The target was a YhbY family RNA-binding protein from Peptoniphilus, possibly a single domain of it: MITGKQRAELKKLSHGMRPLLQVGKNGITPALIKQVDALLEDHELVRITLLQNTAVSLEEAGRELTEALGAEFVQAIGSKLTIYRPSEENPKIVLE

The starting nanobody, numbered sequentially along its chain, was: QVQLQESGGGLVQPGGSLRLSCAASGSIDGIVAMGWYRQDPGKGRELVALIFISDSKRYAGSVKGRFTISRDNAKNTVYLEMSSLKPEDTAVYYCNARALSDSGRIDKFWGQGTQVTVSS

Co-folded model of the target and the binder:
């Protein structure tokens, strides 16, 4: 669990990030969860776009993906979700 | 609905080893992660280890290098091999499963817990 200060730092680091993945009409699926897991391990901080035809809201996706993957919620604005999980193999982001 | 049955807890000397098992049954097709949490009295549950549908694994820093999580998909069973046990590892260990429901929600399921006591 990250602190409010740590979340604010992650928001700053995520500024201007391009989304790495899109969530479409099928919503959250096991395949999506596998993809996000790999992205979190590679990048630690991941931005995801929810397409207009998605079956899930931005809030639902944030809650469910972080629950599924043991990740931390960072930000949800517009159609974009940002989540964080430190890499198990190669941590890069240092939070105080 | 997922049911989880833990086994393998007990009393062990410091430096000893234990193997915990957790068998999953019921509506197991939706499971996307399984693992172990532990809890001291009066505190919240602390992550120990998780294994994901991708076979990636995560450990709490305090157990990394000493504990190993693994899965036998044929038996729908997850194992926690605990070695170099310390008194601070004493806790109730809970199996956890995270399952994707038909509605797209992640539901969490818990076993009843198994006591691990590390004491001389």
């Amino acid at each position: 669990m990250i602190t409010g200060k740590q979340r604010a730092e992650l928001k700053k680091l995520s500024h201007g990030m391009r989304p790495l993945l899109q969530v479409g009409k099928n919503g959250i699926t096991p395949a999506l969860i596998k993809q996000v897991d790999a992205l979190l391990e590679d990048h630690e901080l991941v931005r995801i776009t929810l397409l207009q035809n998605t079956a899930v809201s931005l809030e639902e996706a944030g809650r469910e993906l972080t629950e599924a993957l043991g990740a931390e919620f960072v930000q949800a604005i517009g159609s974009k979700l940002t989540i964080y999980r430190p890499s198990e193999e190669n941590p890069k982001i240092v939070l105080e | 609905q997922v049911q989880l049955q833990e086994s393998g807890g007990g009393l062990v000397q410091p430096g000893g080893s234990l193997r915990l098992s957790c068998a999953a049954s019921g509506s197991i097709d939706g499971i996307v992660a399984m693992g172990w949490y532990r809890q001291d009295p009066g505190k919240g549950r602390e992550l120990v280890a998780l294994i994901f549908i991708s076979d990636s694994k995560r450990y709490a820093g305090s157990v990394k290098g000493r504990f190993t999580i693994s899965r036998d998909n044929a038996k729908n069973t997850v194992y926690l091999e605990m070695s170099s046990l310390k008194p601070e590892d004493t806790a109730v260990y809970y199996c956890n499963a995270r399952a994707l429901s038909d509605s797209g929600r992640i539901d969490k399921f818990w076993g009843q817990g198994t006591q691990v006591t590390v004491s001389s």

All structures and outcomes described here were predicted by computation, and none was measured in a laboratory.

For F52->R + G104->A, the predicted binding outlook was strongly negative, with no reliable complex. The binder's F52, in CDR2, had rested against target L69, whereas G104, in CDR3, had only grazed the target. Replacing an aromatic ring with a charge beside a leucine may have been costly, although the two edits could not be separated.

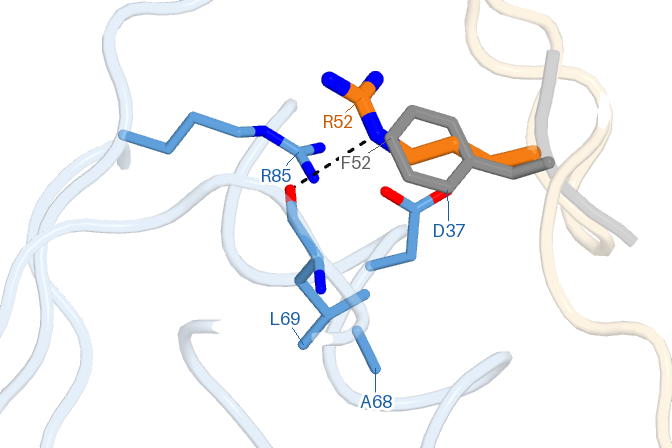
F52->R near target D37, A68, L69 and R85, with the old side chain in gray, the new one in orange and target residues in blue. In every panel, a dashed line is a polar contact in that particular model; the description keeps to bonds found in a majority of the models.

Predicted binding was severely impaired under Y59->F + R98->Y + L100->W, and no dependable pose emerged. In the binder's CDR3, R98 had hydrogen-bonded to the backbone of target E67, and L100 had lain against target I28, T29 and P30. Tyrosine may have missed that bond, and tryptophan may have been too bulky. Binder Y59 had reached target E88 through its backbone, which phenylalanine could in principle also do.

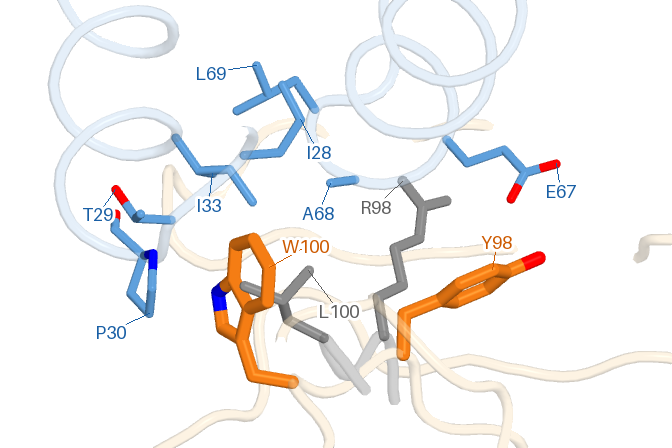
L100->W and R98->Y near target I28, T29, P30, E67 and A68.

The K57->T + R105->K + K108->W variant was predicted to engage the target more strongly than the starting sequence, and it became the working design. Binder position 57 remained peripheral, and K105 kept the packing against target E64, though near the like-charged target R63. Binder W108 gave up a salt bridge to target E67, while binder R98 gained a hydrogen bond to the backbone of target A68. These mixed changes did not clearly explain the gain.

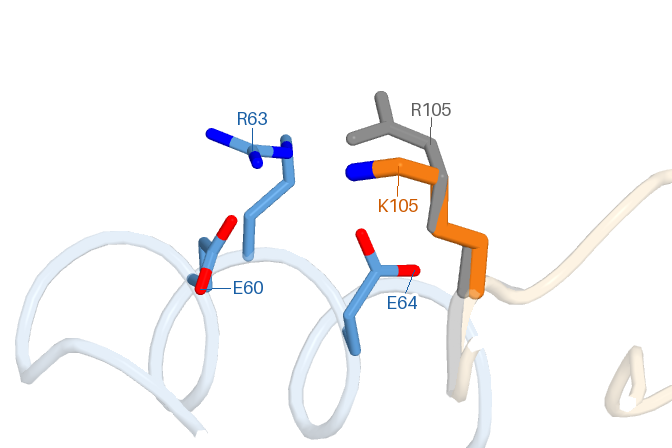
R105->K near target E60, R63 and E64.

The modeled complex suggested that S54->G + I106->G loosened binding relative to the working design. Both glycines still made backbone hydrogen bonds, but binder position 54 lost its packing on target K34, and position 106 its packing on target E64, E67 and A68. Removing side chains probably left these helical surfaces less well covered. Despite a few gains elsewhere, bonds to target E41 and E88 also disappeared.

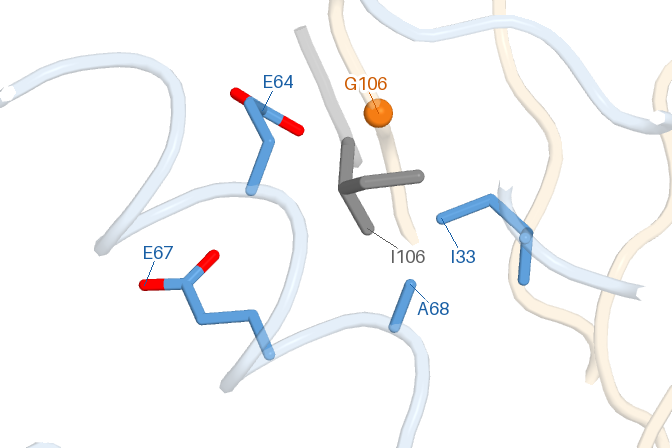
I106->G near target I33, E64, E67 and A68.

In the screen, S56->L + R98->D + I106->L was predicted to weaken binding greatly, leaving no credible pose. Leucine could not reproduce the side-chain hydrogen bond from binder S56 to target D37. Aspartate at binder position 98 put a negative charge where arginine had bonded to the backbone of target E67 and A68, a plausible source of repulsion. Leucine at 106 also altered the shape presented to that helix.

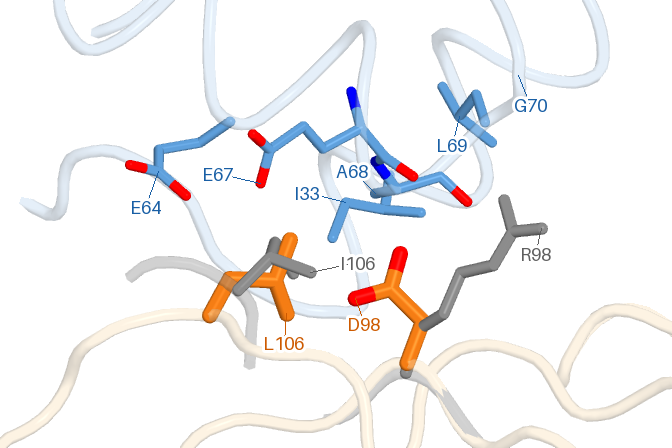
I106->L and R98->D near target E64, E67 and A68, with the variant laid onto the earlier pose.

The computed outlook for R58->S + L100->D was very poor, and the binder found no settled position. Its R58, in CDR2, had formed salt bridges with target E41 and E88, which serine could not replace. Aspartate at binder position 100 introduced a charge against the largely nonpolar patch around target I28 and P30. Either change could have been responsible.

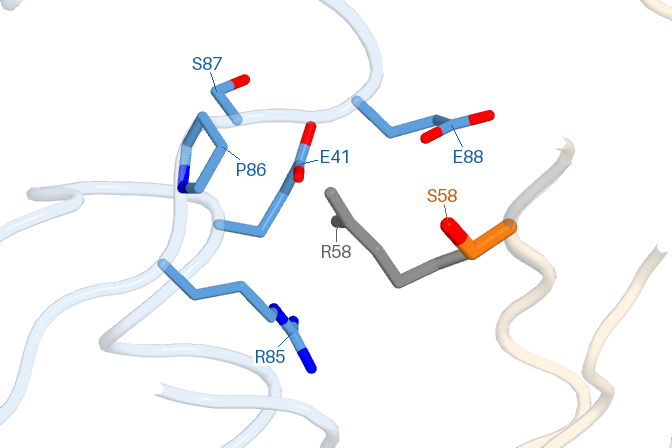
R58->S near target E41, R85, P86 and E88, with the variant laid onto the earlier pose.

Modeled binding was heavily impaired under S56->D + G104->F, again without a trustworthy complex. Binder S56 had hydrogen-bonded to target D37, so an aspartate there would have set two acids side by side. Phenylalanine added a large ring at binder position 104, where glycine had hardly met the target, and may have disturbed CDR3.

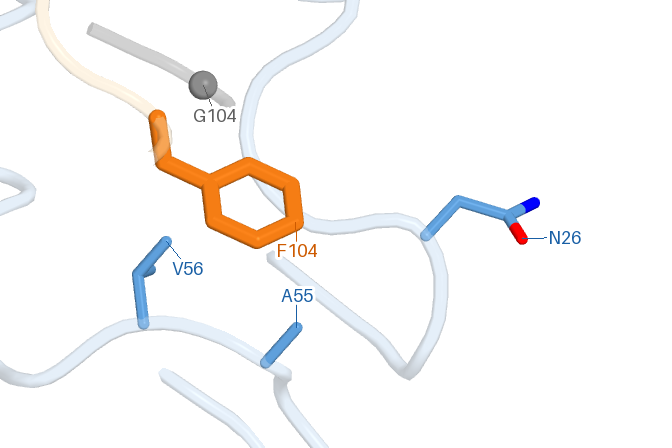
G104->F near target N26, A55 and V56.

The I53->N + Y59->L variant was expected to engage the target far less strongly than the working design, and its placement was uncertain. Binder I53 had packed against target P30 and K34, whose ring and long carbon chain probably suited isoleucine better than a polar amide. Binder Y59 had bonded to target E88 through its backbone, so the contacts offered no clear role for its ring.

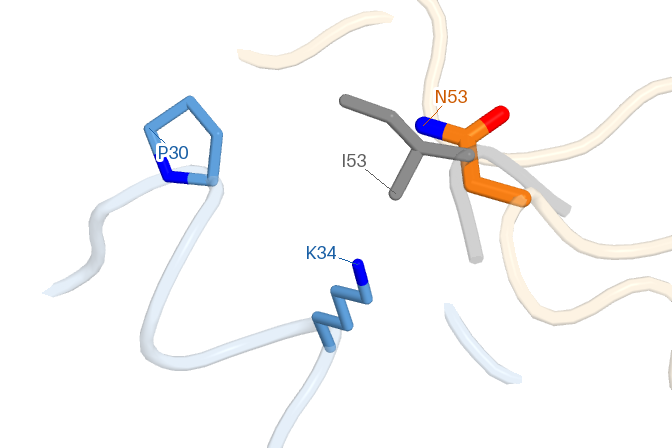
I53->N near target P30 and K34.

Modeling suggested that R58->Q + I106->M loosened binding substantially, with no convincing pose. Glutamine could still form hydrogen bonds at binder position 58, but lacked the charge that had paired with target E41 and E88. Methionine kept binder position 106 hydrophobic, yet its flexible, unbranched chain may have fitted target E64, E67 and A68 less well than isoleucine.

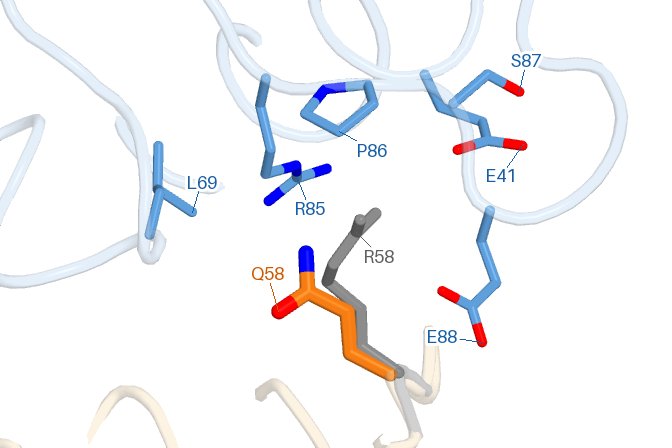
R58->Q near target E41, R85, P86 and E88, with the variant laid onto the earlier pose.

S54->A + G104->S was predicted to strengthen binding, and both edits were carried into the working design. Binder A54 packed against target K34, D37 and A38 and hydrogen-bonded to D37 through its backbone, as glycine had. Its methyl group appeared to supply the packing that glycine lacked. Binder S104 remained marginal, but was not excluded as a contributor. Nearby, binder I53 gained contact with target I33 and binder S56 bonded to target R85, while binder R58 lost its salt bridge to target E41.

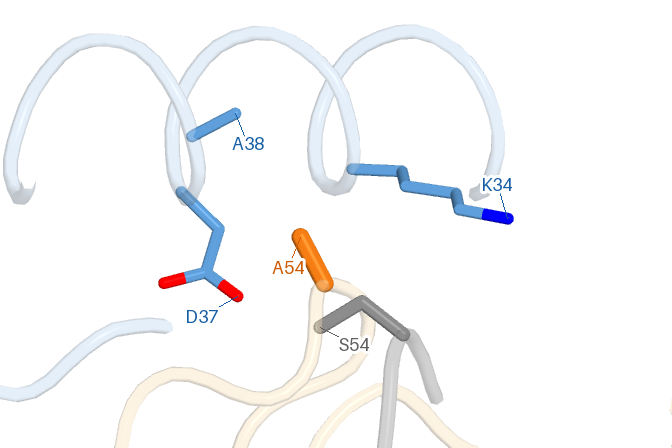
S54->A near target K34, D37 and A38.

For V32->M + Y59->G, the predicted outlook was sharply negative, and no reliable complex formed. Binder V32, in CDR1, had nestled against target I33 and A68, where the longer methionine may not have fitted. Glycine removed the ring of binder Y59, which by then packed on target E88, and may also have made the chain more flexible.

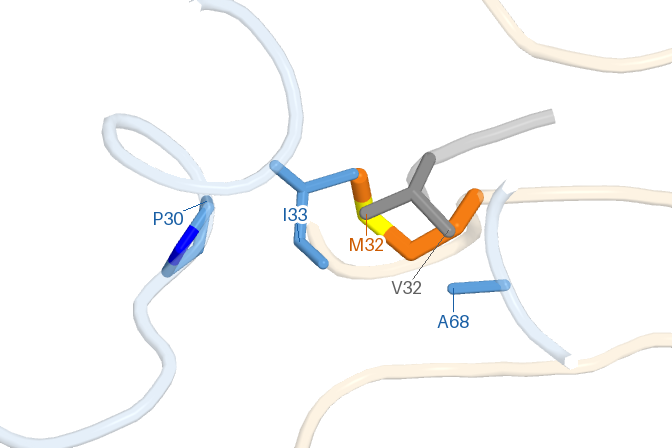
V32->M near target P30, I33 and A68.

Under A33->V + K105->R, predicted binding was markedly impaired, although a pose was retained. Binder position 33 only brushed target A68, before and after. The restored arginine at binder position 105 lay near target R63 without the lysine's packing on target E64, and binder Y59 and K64 lost their packing on target E88. Since arginine had packed on E64 in the starting design, the added bulk at position 33 may have shared responsibility.

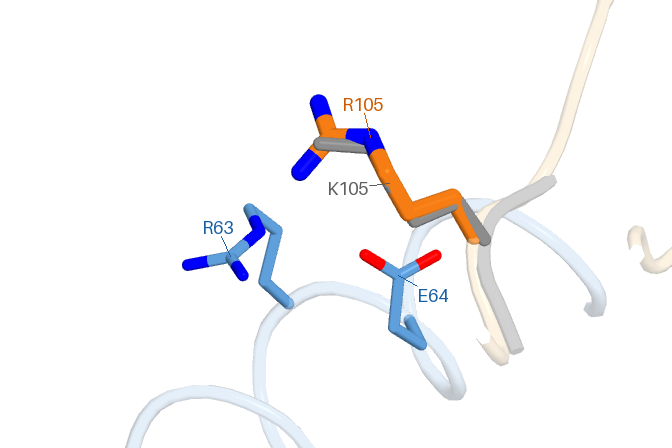
K105->R near target R63 and E64.

The S56->G + L100->Q variant was computed to engage the target much less strongly than the working design, and it lacked a dependable pose. Glycine removed the hydroxyl with which binder S56 had bonded to target D37 and R85. Glutamine placed a polar group where binder L100 had covered target I28, T29, P30 and I33. As with tryptophan and aspartate, the result was consistent with a patch suited to a medium-sized aliphatic residue.

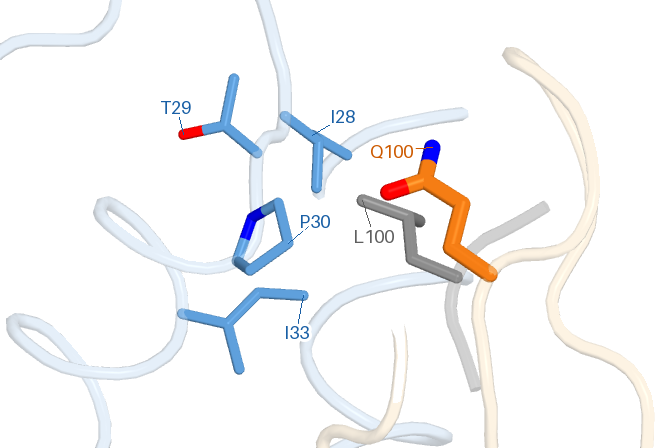
L100->Q near target I28, T29, P30 and I33, with the variant laid onto the earlier pose.

The modeled complex suggested that G30->H + K105->N left binding about unchanged, so neither edit was adopted. Binder H30 packed on target P30, which glycine had scarcely reached. The shorter binder N105 lost its packing on target E64, and binder I106 lost its backbone bond to the same residue. The gain and losses may have offset each other.

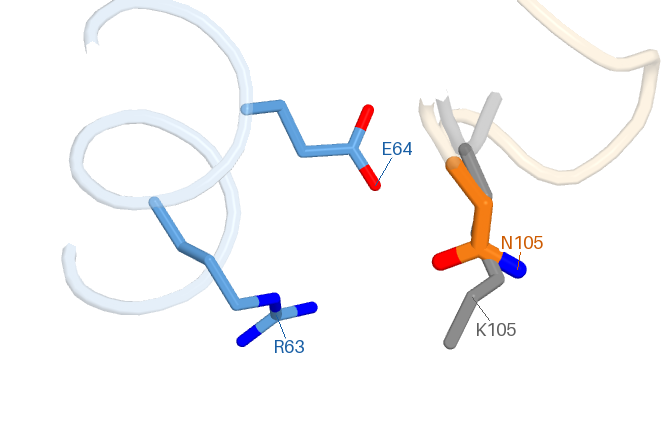
K105->N near target R63 and E64.

S56->R + T57->V + R58->L was predicted to weaken binding. Binder R56 formed salt bridges with target D37, E41 and E88, though close to the positive target R85, and binder V57 gained a backbone bond to E88. However, binder L58 made no lasting contact, whereas arginine had bonded to the backbone of target G70. Binder V32 and I53 also lost their packing on target I33 and P30, respectively. The new charge pairs apparently did not compensate for this rearrangement.

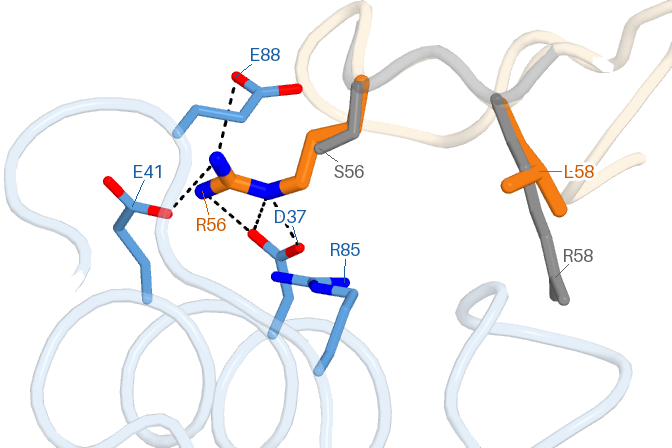
S56->R and R58->L near target D37, E41, R85 and E88, with the old binder laid onto the new pose.

The computed outlook for D29->W + K105->N was strongly negative, with no credible complex. Binder D29, in CDR1, had only skirted target P30, and binder K105 had packed on target E64. Because asparagine at 105 had been tolerated alongside H30, the bulky tryptophan was the likelier cause, although the sparse contacts did not show why.

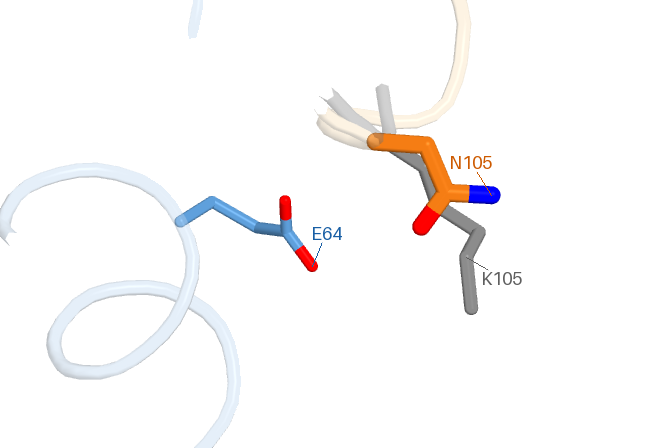
K105->N near target E64, with the variant laid onto the earlier pose.

The best design overall carried S54->A + K57->T + G104->S + R105->K + K108->W. It was predicted to bind far better than the starting nanobody, through a confidently modeled interface in which binder W108 now packed against and hydrogen-bonded to target E67.

Its sequence was: QVQLQESGGGLVQPGGSLRLSCAASGSIDGIVAMGWYRQDPGKGRELVALIFIADSTRYAGSVKGRFTISRDNAKNTVYLEMSSLKPEDTAVYYCNARALSDSSKIDWFWGQGTQVTVSS

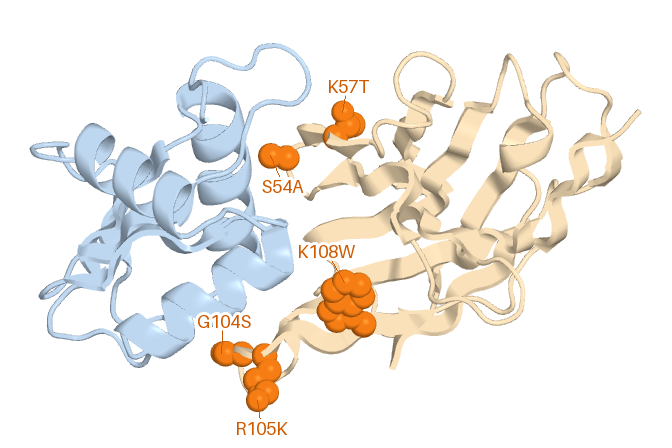
The whole final complex, with the target in pale blue, the binder in pale orange and side chains that differ from the start as orange spheres.

Taken together, the predictions favored close nonpolar packing bordered by hydrogen bonds, although edits made in groups left each individual preference an inference. Binder V32, I53 and L100 covered the target patch around I28, P30 and I33, while binder F52 and I106 lay along the target helix bearing E64, A68 and L69. Near target D37, small side chains were favored, with alanine at binder position 54 for packing and serine at 56 for hydrogen bonding. Binder R58 and R98 supplied long hydrogen-bond donors to the target backbone, and binder Y59 and K64 held target E88.

The predictions argued against polar or bulkier replacements in the nonpolar contacts, glycine where a side chain had packed, and new acids near target D37 or E67. Even a conservative exchange of binder I106 appeared only in poorer variants, and additional salt bridges brought no predicted benefit when packing was lost with them.